Mutating a minibinder against a Fervidicoccus ParB/Sulfiredoxin domain-containing protein

Target sequence: MSTMSIRSWRKAELLRIDEIIPAEDIEEPRLKYLLASLREKKVLHRPIIVEHRKMLVIDGHHRLRALEASGAKLVPVILADYRSDVRSVGRWMYIGSWSIDRETVLKRGLEELEHLVKRGGSRKIEAKVRNETMSIKADRLDAYISLKYSELLRRVMNELSKVPFDEGKCRSSEICLSFPELEIDDMYRIPYTSLLPPRSTLHETSLKEIEVPFKLNDLGGRF

Starting binder: MRYRFDRDSEEFRRQVRNDRRFLRFLARRGDRAEIDEALAFASLRLTPEELAPFRRAVERILARR

This is the structural model for those sequences.
């Protein structure tokens, strides 16, 4: 008799970690916090959500990386059907107050990024600085991959607040920078690039609410 | 123009690990069209000598299926 989840009946599966394909890079502060928490508690409460056709991670990139860093061989996974399990897809924005330094670095960073992106994209990287607006046309995935090579833009982004996109909050902020959301077809292309875009996509799914505890020692790592 | 990684960098080593991970994943699934496509992309980053062990690993996995 297996232990049932405290909060859910949905079944989690233990899969080999090398059968799971990440779709986003991690943010180091979030990873460090998670590693400390896992080492203290010794239990992973939320399975990683993985799209079943290509085994792409939908939610749980930091948990996956923490398990990898700990040498785990197995990962608790809930397999999802993207079309039926993901209700909506959202994106992030970066907001904050104006300063001359932030404006200068942001504008130079956008100029650098525009040079890096492929021409002919149909979506926009959008920026607002006080009353001035700027945009760069780009392919959705190319925008995020190119961002990995944009040191100036990333520097100013680290000083801004990363929050879910909201038109009103963007409009009321002195600085607002946003990128287009990735869609599943964009995500299928990621593994071929051998790169991971930054954390970019908000998947709305009730599967995130499922808790199924797994002892970290049962996953084969050193915790 | 896309990116320029120092081949001694951790970023490049991570790319190579990602190439290896994805190729092994595809080999377990056995879809030769996807394997060929992934190898073509990897050849843009890796020399034939660097890619050869990956090709051999793929063939070993396919043979075990």

All structures here are predictions, and every verdict on binding is computed from them rather than measured.

1. Q15L/D19H/F41Q. In the binder's first helix, Gln15 lies against target Ser194 and Leu195 while Asp19 grazes Ser194; in the second, Phe41 rests on target Tyr192. The variant is predicted to bind better and becomes the incumbent. Leu15 and Gln41 retain the Leu195 and Tyr192 contacts, while His19 meets target Thr193 and hydrogen-bonds to Ser194. That closer fit may explain the gain, though no mutation is isolated.

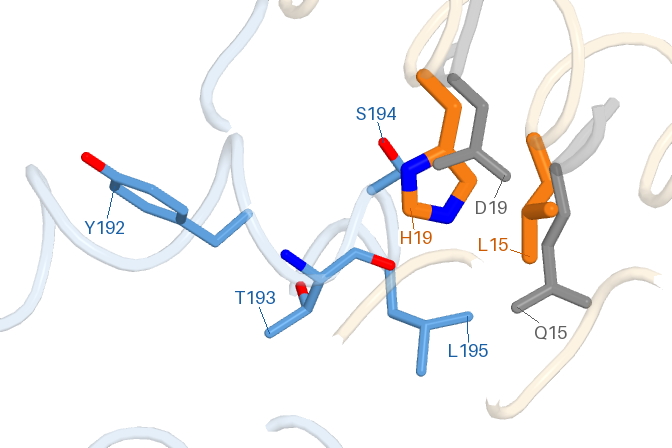
D19H and Q15L beside target Tyr192 through Leu195, with old side chains gray, new ones orange and target residues blue. Dashes in these pictures mark polar contacts in a single prediction; the text follows the consensus of the predictions, so the two can differ.

2. F5D/R14I. Phe5, in the binder's N-terminal loop, contacts target Leu195, and binder Arg14 presses against the like-charged target Arg65. This variant scores far below the incumbent. Asp5 only skims target Tyr149, and Ile14 hardly reaches Arg65. Trading a hydrophobic contact for a carboxylate is plausibly costly, though Ile14 may contribute.

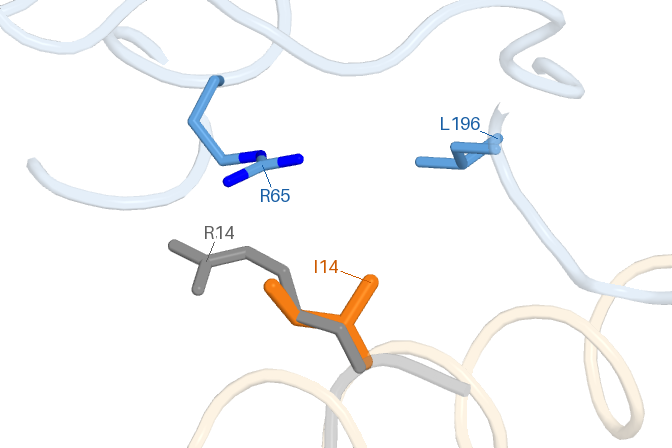
R14I with target Arg65 and Leu196.

3. R14T/H19D. Binder Arg14 adjoins target Arg65, and His19 engages target Thr193 and Ser194. The pair is predicted to be deleterious. Thr14 loses Arg65, while Asp19 hydrogen-bonds to Ser194 but lacks the ring's packing. Both side chains may be too short to preserve the fit.

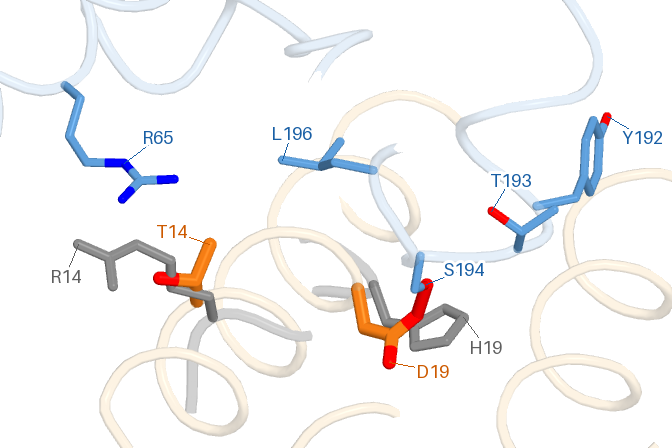
H19D and R14T near target Arg65, Thr193 and Ser194.

4. L15Y/R21E/F25Y. Binder Leu15 touches target Leu195, and Phe25 covers target Lys54 and Met55. Binder Arg21 contacts the target's Asp18, Ile21 and Ile20 backbone and salt-bridges to its Glu68. The variant underperforms badly in silico. Both tyrosines find packing partners, but Glu21 makes no lasting contact. I suspect repulsion from the acidic Asp18 and Glu68, although the tyrosines could share the blame.

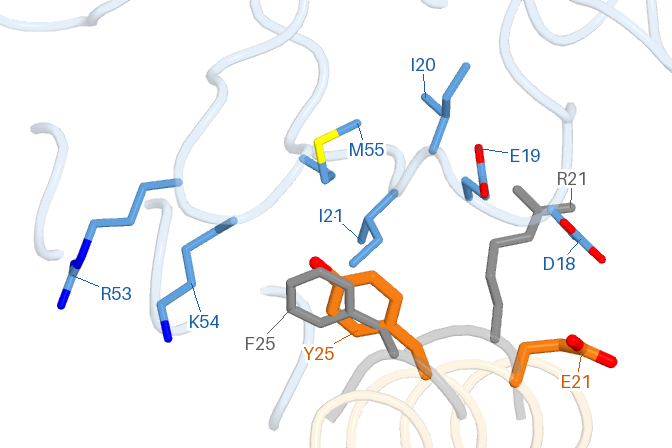
F25Y and R21E with target Asp18, Ile21, Lys54 and Met55.

5. R14Q/L15Y. Binder Arg14 again starts against target Arg65, and Leu15 against target Leu195. The combination is predicted to be beneficial and takes over as incumbent. Gln14 keeps the Arg65 contact without the positive charge, and Tyr15 spans Ser194 and Leu195. Either could help, and Tyr15 alone seems unlikely to have caused the previous loss.

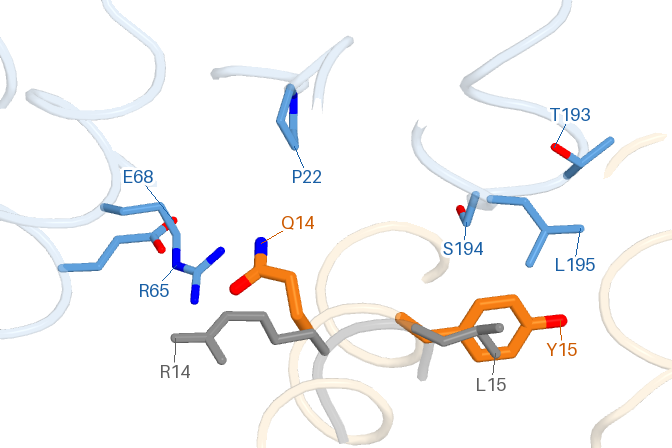
L15Y and R14Q with target Arg65, Ser194 and Leu195.

6. Y3L/Q14S/Y15L. Tyr3, in the binder's loop, leans on target Tyr149; Gln14 meets target Arg65, and Tyr15 covers Ser194 and Leu195. The result is predicted to be neutral, so the incumbent stays. Leu3 preserves the Tyr149 contact, Leu15 keeps Ser194, and Ser14 only brushes Arg65. A new salt bridge from binder Glu10 to Arg65 may offset the lost packing.

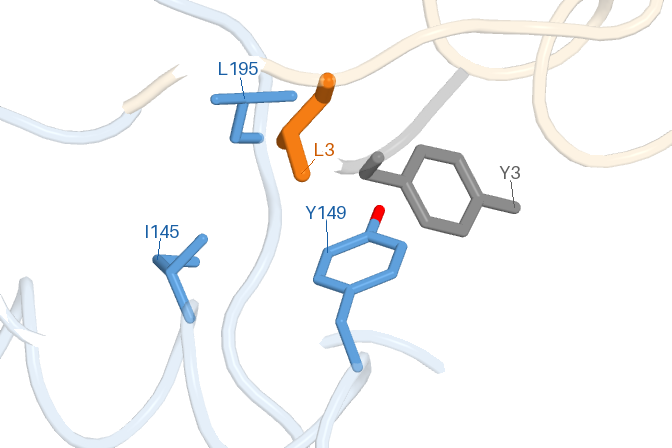
Y3L beside target Ile145, Tyr149 and Leu195.

7. R21Y/R24N/A38Y. Binder Arg21 engages target Asp18, Ile20 and Glu68, Arg24 has no regular partner, and second-helix Ala38 grazes target Tyr192. This variant is predicted to bind much worse. Tyr21 hydrogen-bonds to Glu68, Asn24 skims Asp18, and Tyr38 reaches Tyr192 and Ser194, but binder His19 loses its hold on target Thr193. The bulk at 38 may displace it.

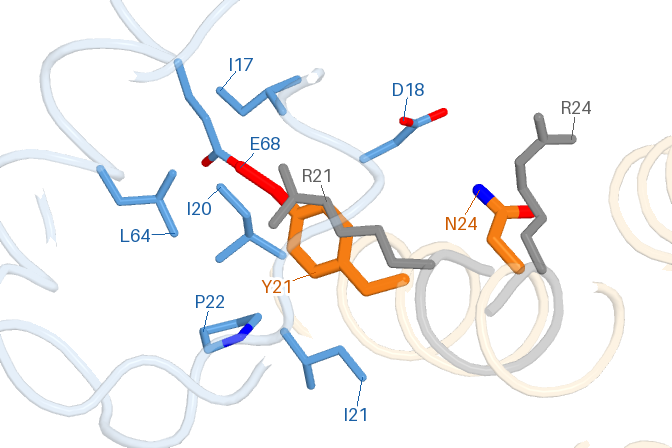
R21Y and R24N near target Asp18, Pro22 and Glu68.

8. A40R/R45Y. In the binder's second helix, Ala40 makes no consistent target contact, while Arg45 lies along target Leu195. The variant falls far below the incumbent in silico. Arg40 finds no partner, Tyr45 scarcely reaches Leu195, and binder His19 again loses Thr193. A rigid ring may fit this spot less well than flexible arginine.

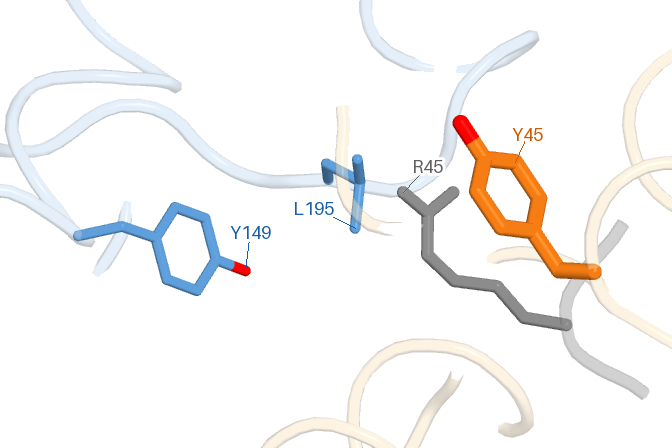
R45Y with target Tyr149 and Leu195.

9. N18M/F25T. Binder Asn18 sits against target Pro22, and Phe25 against target Lys54 and Met55. These mutations are predicted to be strongly deleterious. Met18 adds target Ser194 and Leu196, yet Thr25 merely brushes target Ile21 and binder His19 lets go of Thr193. Losing the aromatic ring is a likely cost, and methionine may also crowd its neighbor.

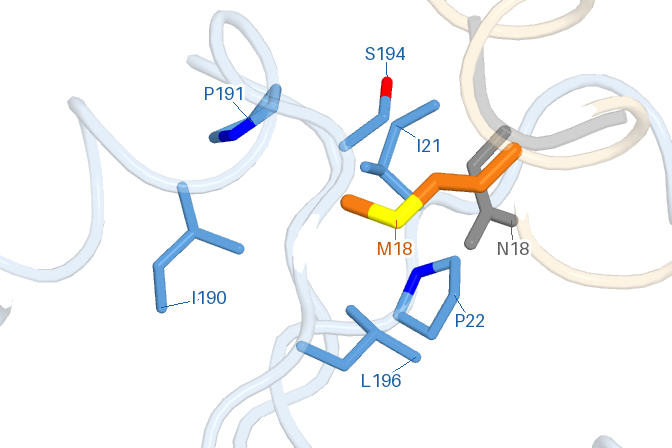
N18M among target Pro22, Ser194 and Leu196.

10. E10D/R21Y. Binder Glu10 lightly touches target Arg65, and Arg21 holds target Asp18, Ile20 and Glu68. The variant scores level with the incumbent and is not kept. Asp10 salt-bridges to Arg65, while Tyr21 retains only Asp18. Unless Asp10 masks a penalty, Tyr21 is tolerated, which points toward R24N or A38Y in variant 7.

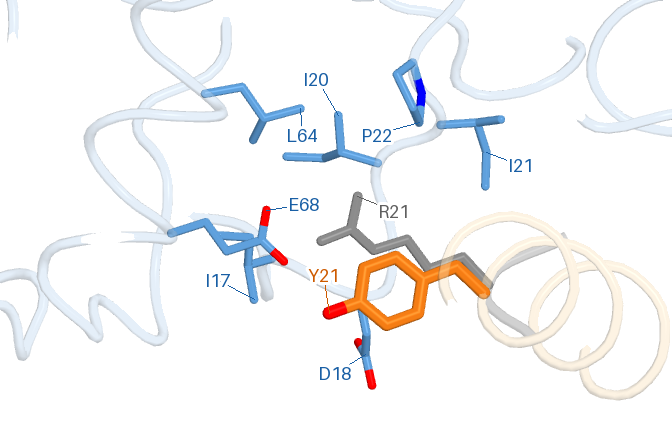
R21Y with target Asp18, Ile20 and Glu68.

11. F5L/E11N/R21V. Binder Phe5 contacts target Leu195, Glu11 pairs with target Lys148, and Arg21 with target Glu68. Predicted binding is essentially unchanged, and the incumbent stands. Leu5 shifts to target Tyr149, Asn11 disengages, and Val21 makes only glancing contacts. Both salt bridges appear dispensable, and position 5 may simply need a hydrophobic side chain.

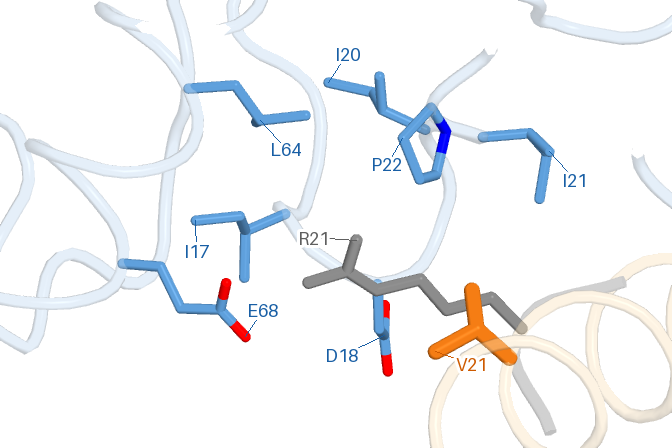
R21V near target Asp18, Ile20 and Ile21.

12. R17K/Q41L. Binder Arg17 just reaches target Glu68, and Gln41 lies across target Tyr192 and Thr193. The pair is predicted to bind far worse. Lys17 gains a salt bridge to Glu68, but both Leu41 and binder His19 lose Thr193. Glutamine's polar amide may support that part of the interface in a way leucine cannot.

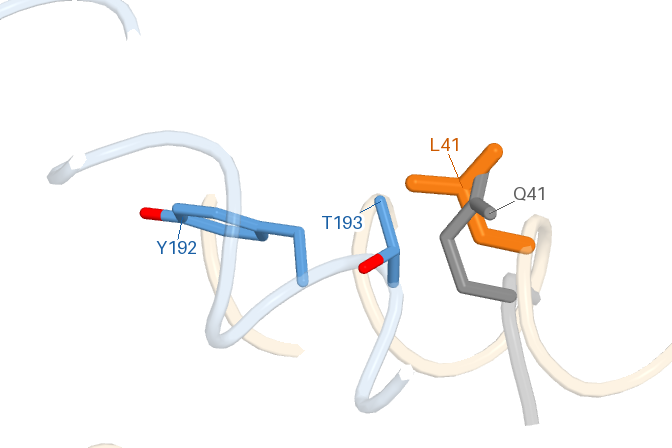
Q41L beside target Tyr192 and Thr193.

13. R21I/E34G. Binder Arg21 contacts target Asp18, Ile20 and Glu68; second-helix Glu34 salt-bridges to target Lys54 and hydrogen-bonds to Tyr192. The variant outperforms the incumbent in silico and replaces it. Ile21 keeps only Asp18, and Gly34 hardly touches Tyr192, so their own contacts do not explain the gain. Binder Arg13 and Arg17 now engage Glu68, which may compensate.

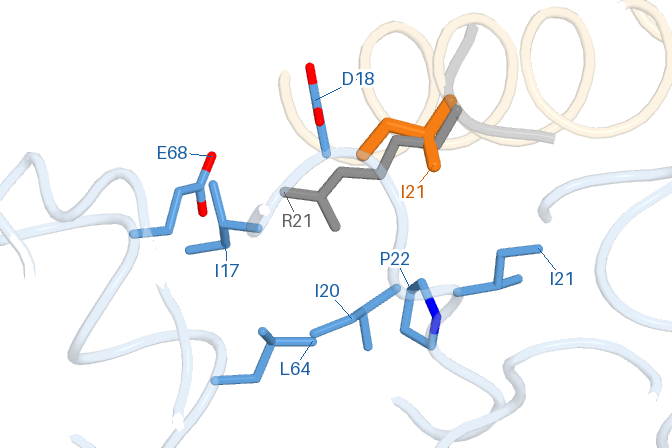
R21I with target Asp18, Ile20 and Glu68.

14. F25W/Q41L. Binder Phe25 nestles among target Ile21, Lys54 and Met55, while Gln41 spans target Tyr192 and Thr193. This variant scores below the incumbent. Trp25 retains only Lys54, and Leu41 only Tyr192. The indole may be too large for the site, but Leu41 also featured in an earlier loss.

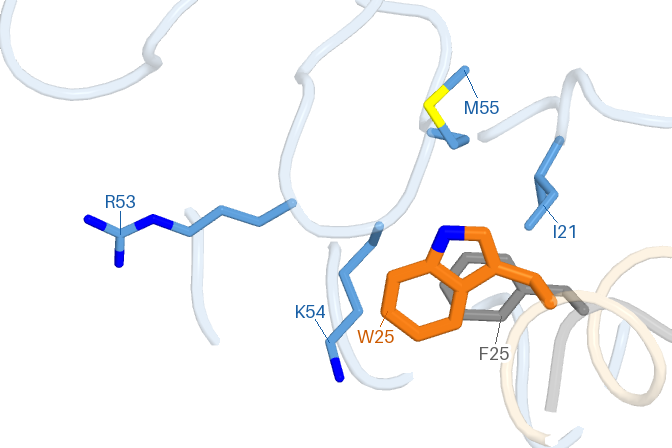
F25W near target Ile21, Lys54 and Met55.

15. N18T/I21V/Q41L. Binder Asn18 touches target Pro22, binder Ile21 touches target Asp18, and Gln41 meets Tyr192 and Thr193. The set is predicted to be deleterious. Thr18 moves to target Ser194 and Val21 to target Ile21, while binder Tyr3 loses target Asp142, Ile145 and Ser146. Leu41 keeps both partners this time, so any penalty it carries cannot come solely from losing Thr193.

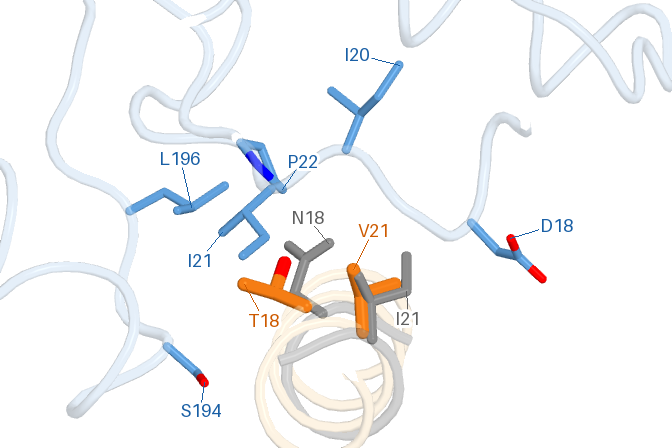
I21V and N18T among target Asp18, Ile21, Pro22 and Ser194.

16. F22V/E37W. Binder Phe22 sits among target Ile21, Pro191 and Tyr192, and second-helix Glu37 flanks Tyr192. The variant scores far below the incumbent, and its placement on the target is too uncertain to read contacts from. Valine could leave a cavity or tryptophan could crowd Tyr192, but both ideas are conjecture.

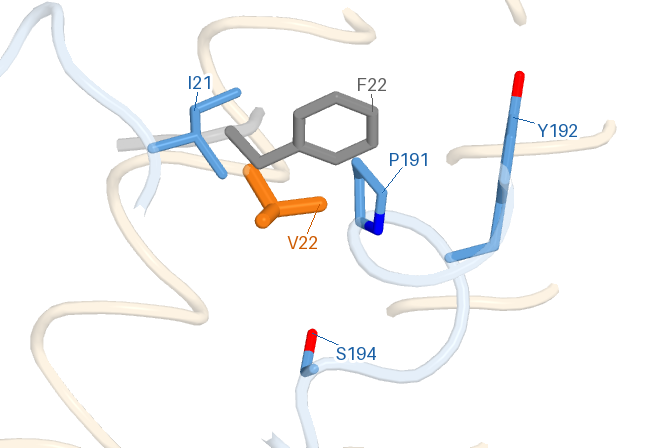
F22V with target Ile21, Pro191 and Tyr192.

The best design is variant 13, which differs from the start by R14Q/Q15Y/D19H/R21I/E34G/F41Q. It is predicted to bind far better than the starting binder, with a confidently modelled interface.

Final sequence: MRYRFDRDSEEFRQYVRNHRIFLRFLARRGDRAGIDEALAQASLRLTPEELAPFRRAVERILARR

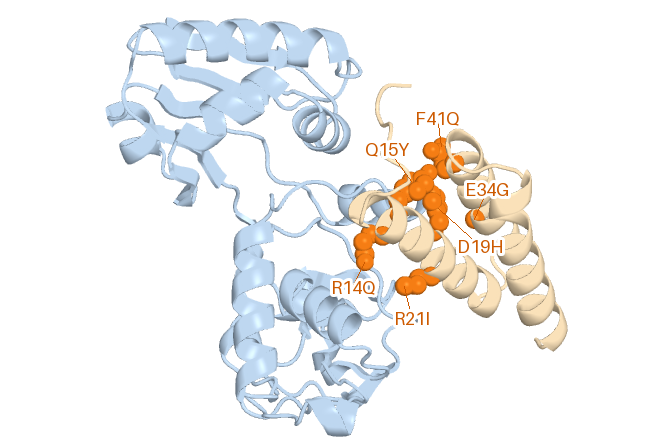
The final complex, with the target pale blue, the binder pale orange and the mutated side chains as orange spheres.

The predictions favor a close fit along the target loop from Pro191 to Leu195. On the binder, that means histidine at 19 and glutamine at 41 around target Thr193, tyrosine or leucine at 15, and arginine at 45 beside Leu195. They also favor phenylalanines at 22 and 25, covering target Ile21, Pro191, Tyr192 and Met55, and hydrophobic residues at 3 and 5 near target Tyr149 and Leu195.

Neutral glutamine suits position 14, opposite target Arg65. Position 21 accepts several uncharged side chains, with isoleucine in the best design, where binder Arg13 and Arg17 pair with target Glu68. The predictions argue against acids at 5, 19 or 21, leucine at 41, replacing Asn18 or Phe25, and bulky aromatics at 37, 38 or 45. Since mutations always came in groups, each preference remains an inference.